Side-chain substitutions in a nanobody modelled against a MarR family regulator

The target is a DNA-binding transcriptional regulator of the MarR family, from Alphaproteobacteria: METIRTCISFQASAAAKTIARLSRNRLTPHGVTPIQFAVLQAVSEAEHQTAADIGAALMIDSATIVGVIDRLSAMDLIARAPDLTDRRINRLSLTAQGRAALPAMQAAMDALNAEVDSALGASAPDVRSSLQGLASLQLLQKD

The starting binder is a nanobody (VHH) of 113 residues: DVQLVESGGGLVQPGGSLRLSCAASESISSSDVLAWYRQGPGEQRELVAVILGNGLALYADSVKGRFTISRDNAKNMVYLLMSNLRPEDTAVYYCNRLMYIPWGQGTQVTVSS

Folding the sequences together gives this model.
Amino acid sequence: METIRTCISFQASAAAKTIARLSRNRLTPHGVTPIQFAVLQAVSEAEHQTAADIGAALMIDSATIVGVIDRLSAMDLIARAPDLTDRRINRLSLTAQGRAALPAMQAAMDALNAEVDSALGASAPDVRSSLQGLASLQLLQKD
Amino acid sequence: DVQLVESGGGLVQPGGSLRLSCAASESISSSDVLAWYRQGPGEQRELVAVILGNGLALYADSVKGRFTISRDNAKNMVYLLMSNLRPEDTAVYYCNRLMYIPWGQGTQVTVSS
Repeated sequence: METIRTCISFQASAAAKTIARLSRNRLTPHGVTPIQFAVLQAVSEAEHQTAADIGAALMIDSATIVGVIDRLSAMDLIARAPDLTDRRINRLSLTAQGRAALPAMQAAMDALNAEVDSALGASAPDVRSSLQGLASLQLLQKD
Repeated sequence: DVQLVESGGGLVQPGGSLRLSCAASESISSSDVLAWYRQGPGEQRELVAVILGNGLALYADSVKGRFTISRDNAKNMVYLLMSNLRPEDTAVYYCNRLMYIPWGQGTQVTVSS
């Protein structure tokens, strides 16, 4: 390793911090953080899933996903309902307010995605696919 | 809403081969990562293989060297060629986009003498 700048750990961290800042800037007017938006979007894609299901899909640990859902519930954007068969299990859905608010958040994030794609040009599809590939390394390992 | 339908499962003897197919209801973006998962009896669903938009494939250690994932974007198809199958490969196999929550029905693979 000639310099820290060529270390994958540093490169990934720097890119992640940059994108997180850009995401926060676009989502702040809508009152949500990037992770809160990610959970809202995931729930909108697959209604009636558990917190564990959403957390697994987003690669978020169980303590963190519960906290995010608690906050979104306090904001009246997500609701919990007992499972019809096992009332100890709670299933997630968007509230009417959450369904109404989500399109503006989606548009803000679509604009960020377009800005990043434009900056990457012809490399954008490969970069996006490679980021997902890197994330999958954790899932492909036995732990 | 893209639907993915798995097929090609069946009963095979140890050491045998199978090719699983996954048909998408509409075009799959080259920026999407496509994946095969499996869920054995009483087990959690696990990621088995992924294929990037540029064709690069990654595999779980348990299947590396025996399984080959491929994609045909023109036909909206994803494949999993399984060779040298073992009883522990017995599972329902699912095709999906990586990080996508809705699941298809899957296809059962049973490796038994």

The site is largely helical and draws on two stretches of the target. In the starting model, the binder's CDR1, CDR2 and framework Leu47 lie along the stretch from Pro125 to Leu140, while CDR3 also reaches across to the stretch from Ala42 to Met59. Residues are numbered sequentially along each chain, without an antibody numbering scheme. All structures and binding outcomes described here are computed, and none has been measured. Each variant is made from, and compared with, the running best, initially the starting design.

(1) Val33→Phe in CDR1 with Ile101→Arg in CDR3 has a strongly negative predicted effect. Binder Val33 originally rests on target Ser129 and Gln132, and binder Ile101 on target Ala42, Ala46, Gln49 and Ala57. The variant cannot be placed reliably, so its contacts are unknown. A ring may crowd the first site, or a charge may suit the alanine-rich second site poorly.

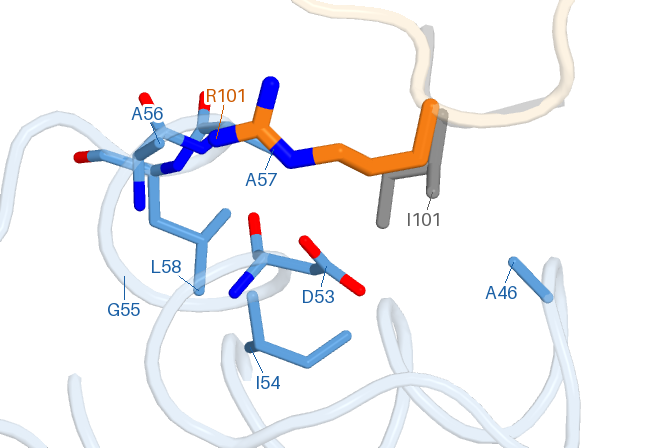
Ile101→Arg laid onto the earlier pose near target Ala46, Asp53 and Ala57, with the old side chain gray, the new one orange and target residues blue. Here and below, any dashes link polar atoms that lie close in one sampled model; the text counts only contacts that most of the models share.

(2) With Leu58→Phe in CDR2 and Leu98→Tyr in CDR3, the binder is expected to be much weaker. Its Leu58 had lain against target Gly133 and Leu140, and its Leu98 against target Gln132 and Ser136. Again no trustworthy pose emerges. Rigid rings may fit this surface less readily than leucines, though either substitution could be responsible.

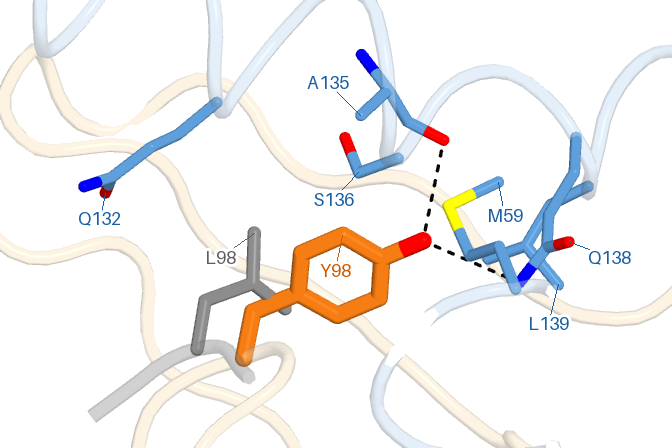
Leu98→Tyr beside target Met59, Gln132 and Ser136.

(3) Ser31→Asp in CDR1 together with Pro102→Phe in CDR3 is expected to hurt. Binder Ser31 sits against target Pro125 and Arg128 and makes a backbone hydrogen bond to Gln132, whereas the aspartate only grazes Ser129 and Gln132. The phenylalanine keeps the proline's contact with target Ala46 and adds Glu45, but binder Leu52 leaves target Ser129. The losses around CDR1 and CDR2 plausibly outweigh the gains.

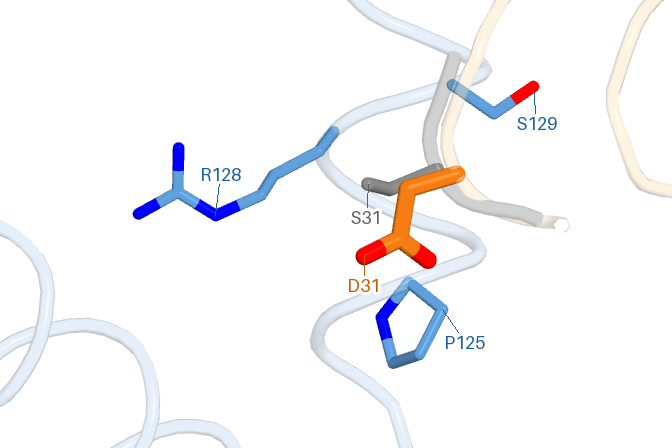
Ser31→Asp near target Pro125, Arg128 and Ser129.

(4) Leu52→Gly, alone in CDR2, greatly reduces predicted binding. The binder's leucine had rested on target Ser129, and without it the complex has no dependable pose. Glycine both removes the side chain and frees the backbone, so the cost may lie in packing, in loop shape or in both.

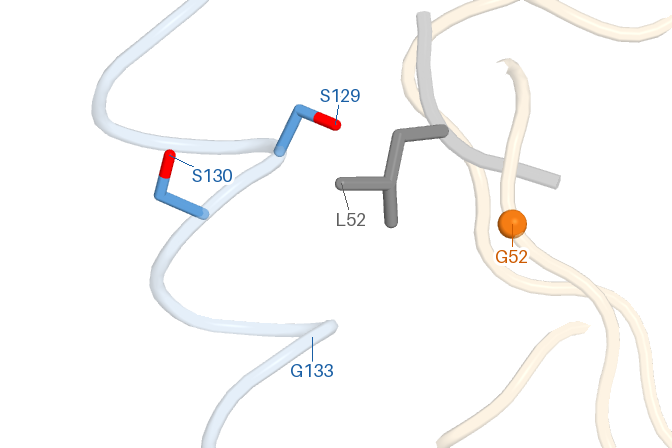
Leu52→Gly beside target Ser129, Ser130 and Gly133.

(5) Under Ser31→Ile and Val33→Asp, both in CDR1, the modelled interface deteriorates sharply. These binder positions had met the target between Pro125 and Gln132, and where their replacements lie is uncertain. Isoleucine adds bulk where serine fitted, and aspartate puts a charge, costly to bury, where valine packed. Either could disrupt the fit.

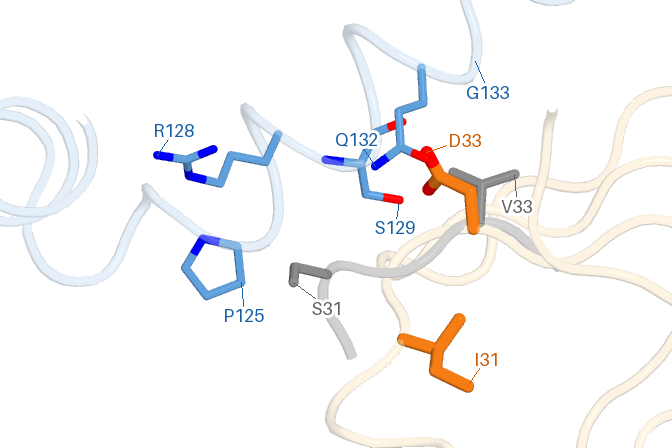
Ser31→Ile and Val33→Asp laid onto the earlier pose near target Pro125, Ser129 and Gln132.

(6) For Ser31→Leu alone, the predicted effect is negative. The binder's leucine still touches target Pro125 but gives up the contact with Arg128 and the backbone hydrogen bond to Gln132. Binder Met99 picks up target Ala135, evidently without compensating. A larger side chain may hold the CDR1 backbone away from its partner. The starting design remains the running best.

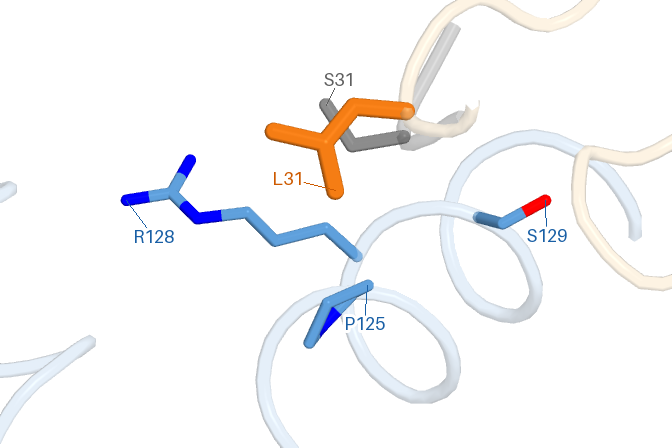
Ser31→Leu near target Pro125, Arg128 and Ser129.

(7) Gly53→Lys in CDR2 with Met99→Phe in CDR3 improves predicted binding. The binder's lysine forms a salt bridge with target Asp126, replacing the glycine's backbone hydrogen bond to Ser129. Where the methionine touched only target Met59, the phenylalanine also reaches Leu58, Gln132 and Ala135, spanning both stretches of the site. The pose shifts: binder Ser31 now hydrogen-bonds through the backbone to target Ser129, binder Val33 does so to Gln132, and framework Arg45 pairs with target Asp53. Charge pairing and broader nonpolar packing may both contribute. This variant becomes the running best.

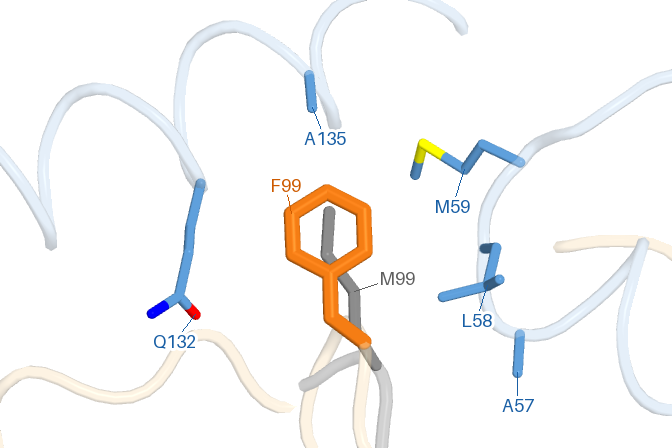
Met99→Phe among target Leu58, Met59, Gln132 and Ala135.

(8) Leu58→Ile and Leu98→Val together are expected to help. In the shifted pose, binder Leu58 touches target Leu137 and Leu139, and the isoleucine moves to Leu139 and Leu140. The valine retains the leucine's partners, target Met59 and Gln132. In the framework, Leu47 trades target Gln138 for Ser136, and Asp61 reaches target Lys142. These compact, β-branched residues may let the binder settle more snugly, although their separate shares are unknown. Both are carried forward.

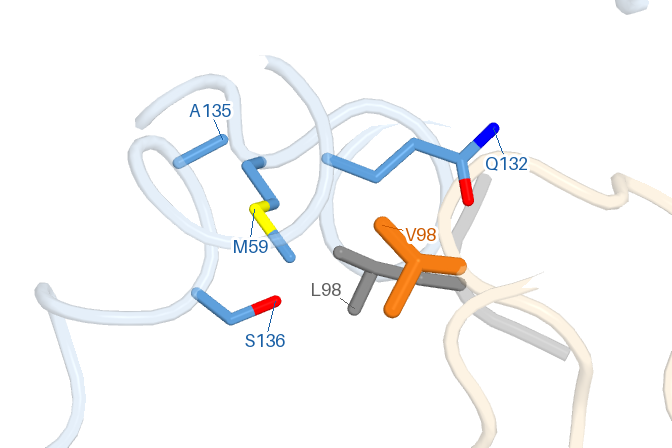
Leu98→Val beside target Met59, Gln132 and Ser136.

(9) Phe99→Ile gives what is expected to be a far weaker binder. The isoleucine keeps target Met59 and Ala135 but no longer reaches target Leu58 or Gln132, and binder Asp61 loses target Lys142. Since this substitution stands alone, it suggests that hydrophobicity is insufficient here and that the ring's reach and flat shape matter.

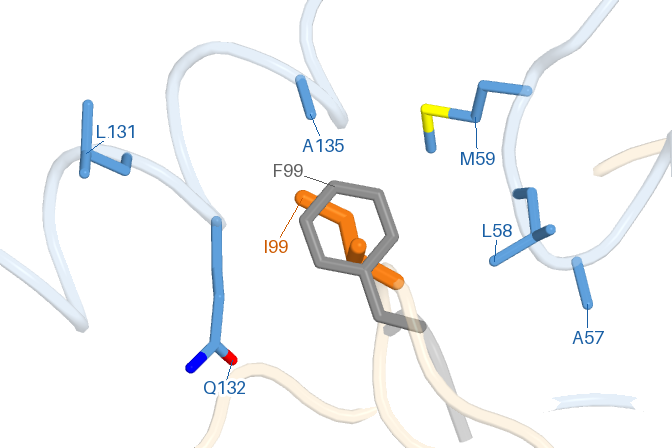
Phe99→Ile among target Leu58, Met59, Gln132 and Ala135.

(10) Combining Lys53→Gly with Ile101→Arg is expected to hurt badly. Binder position 53 exchanges its salt bridge to target Asp126 for the earlier backbone hydrogen bond to Ser129. Binder Ile101 had nestled against target Ala42, Glu45 and Leu58, while the arginine hydrogen-bonds to Gln49 and lies against Asp53. The pose shifts, restoring some starting contacts and breaking the bridge from binder Arg45 to target Asp53. The lost charge pairs are a likely cause, but neither substitution is isolated.

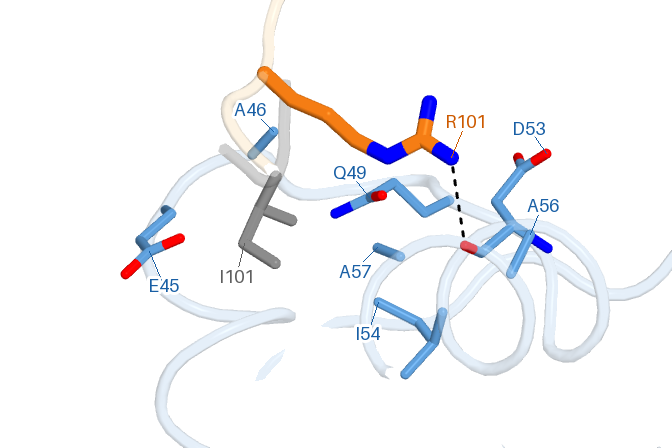
Ile101→Arg near target Glu45, Gln49 and Asp53.

(11) Predicted binding is greatly reduced by Val98→Ala. The binder's valine touches target Met59 and Gln132, whereas alanine only brushes Gln132, and binder Leu47 also loses target Ser136. A lone methyl group probably leaves this central space underfilled.

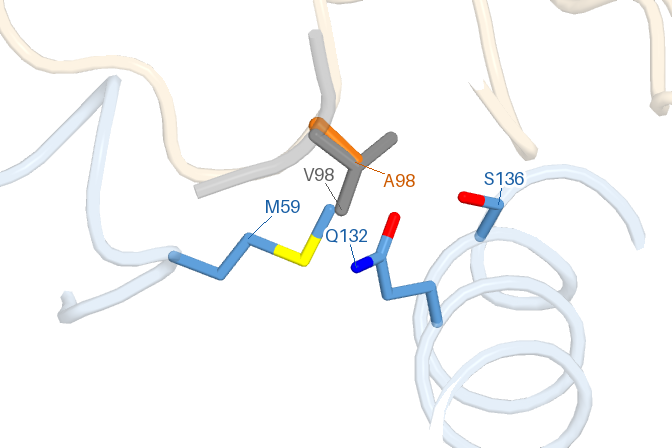
Val98→Ala beside target Met59, Gln132 and Ser136.

(12) When Lys53→Gly is paired with Ile58→Leu, the modelled interface deteriorates severely. The salt bridge to target Asp126 disappears, and the glycine finds no lasting partner. The leucine merely skims target Leu137, Leu139 and Leu140, where isoleucine had sat against the latter two, and binder Trp103 loses its packing on target Asp53. Both variants that remove the lysine fare very poorly, which supports a role for its charge without proving one.

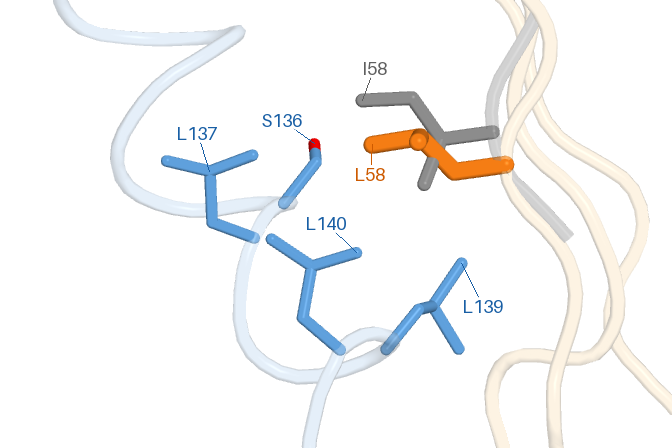
Ile58→Leu near target Leu137, Leu139 and Leu140.

(13) Ile58→Leu with Val98→Ala has a negative predicted effect. This time the binder's leucine lies properly against target Leu137, Leu139 and Leu140, while the alanine keeps Gln132 but loses Met59. Binder Lys53 gains a hydrogen bond to target Ser129 as binder Ser31 loses its own, and binder Leu47 and Val50 both leave target Ser136. The penalty is smaller than for Val98→Ala alone, so leucine at binder position 58 is not harmful in every setting. The contacts do not clearly explain the difference.

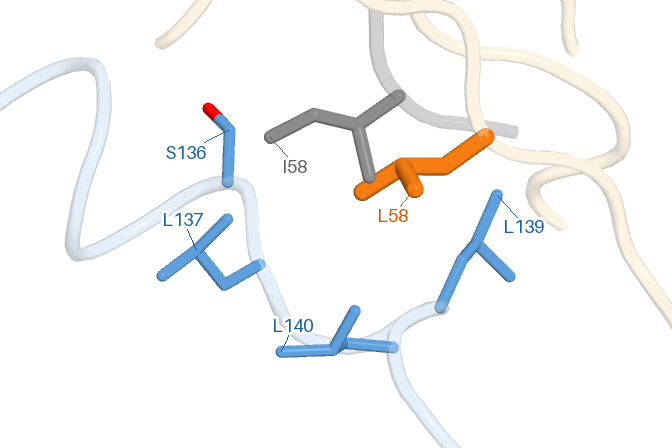
Ile58→Leu beside target Ser136, Leu137, Leu139 and Leu140.

(14) With Ser31→Gly and Phe99→Leu, the predicted effect is strongly negative. The binder's glycine loses the backbone hydrogen bond to target Ser129 and makes only glancing contact with Ser129 and Gln132. Of the phenylalanine's partners, leucine retains just target Met59. This echoes the isoleucine result at binder position 99, although a more flexible CDR1 may add to the cost.

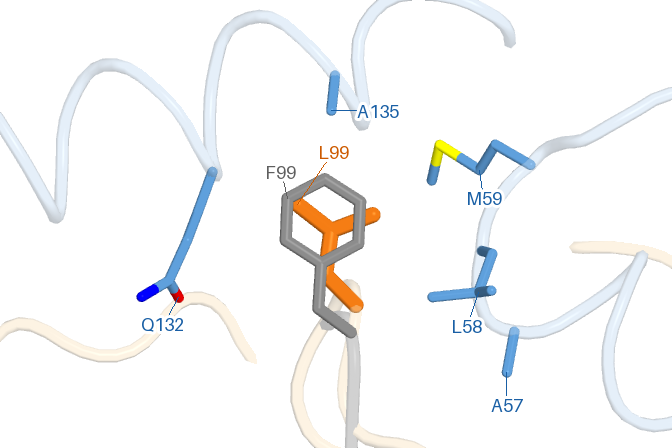
Phe99→Leu among target Leu58, Met59, Gln132 and Ala135.

(15) With Ile101→Ala, the modelled interface improves. The binder's alanine gives up target Leu58, keeps Ala42 and Glu45, and gains a backbone hydrogen bond to Gln49. The smaller side chain probably lets the CDR3 backbone approach closely enough to form that bond. The substitution is kept.

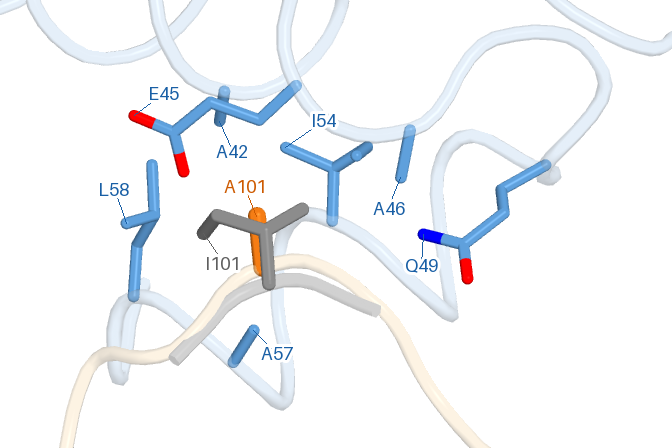
Ile101→Ala near target Ala42, Glu45 and Gln49.

The best design overall is variant 15, which carries Gly53→Lys, Leu58→Ile, Leu98→Val, Met99→Phe and Ile101→Ala. Its interface is modelled with confidence, and it is expected to be a much stronger binder than the starting design.

Its sequence is: DVQLVESGGGLVQPGGSLRLSCAASESISSSDVLAWYRQGPGEQRELVAVILKNGLAIYADSVKGRFTISRDNAKNMVYLLMSNLRPEDTAVYYCNRVFYAPWGQGTQVTVSS

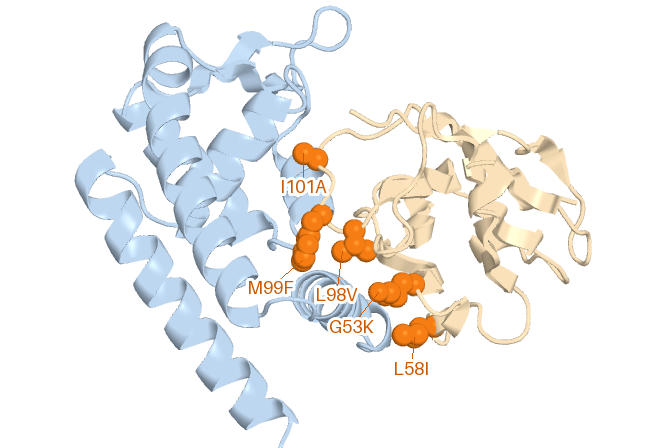
The whole final complex, with the target pale blue, the binder pale orange and the side chains that differ from the start as orange spheres.

For this target, the predictions favor a closely fitted nonpolar centre flanked by charge pairs. The clearest preferences are in the binder's CDR3: an aromatic ring at 99 spanning target Leu58, Met59, Gln132 and Ala135, a medium aliphatic residue such as valine at 98 against Gln132, and a small residue at 101 with a backbone hydrogen bond to Gln49. Binder Lys53 and Arg45 supply positive charges opposite target Asp126 and Asp53, respectively, though neither is tested alone. Binder Leu47, Val50 and Ile58 provide aliphatic cover for target Leu139, and binder Trp103 lies on target Asp53, Ala56 and Ala57. In CDR1, the models favor keeping Ser31 and Val33, with their backbone hydrogen bonds to target Ser129 and Gln132.

On the evidence of single substitutions, the predictions argue against leucine at binder position 31, glycine at 52 (tested only in the starting design), alanine at 98 and isoleucine at 99. Less certainly, because these appear only in pairs, they disfavor aspartate, isoleucine or glycine at 31, phenylalanine or aspartate at 33, glycine at 53, aromatic rings at 58, 98 or 102, leucine at 99 and arginine at 101.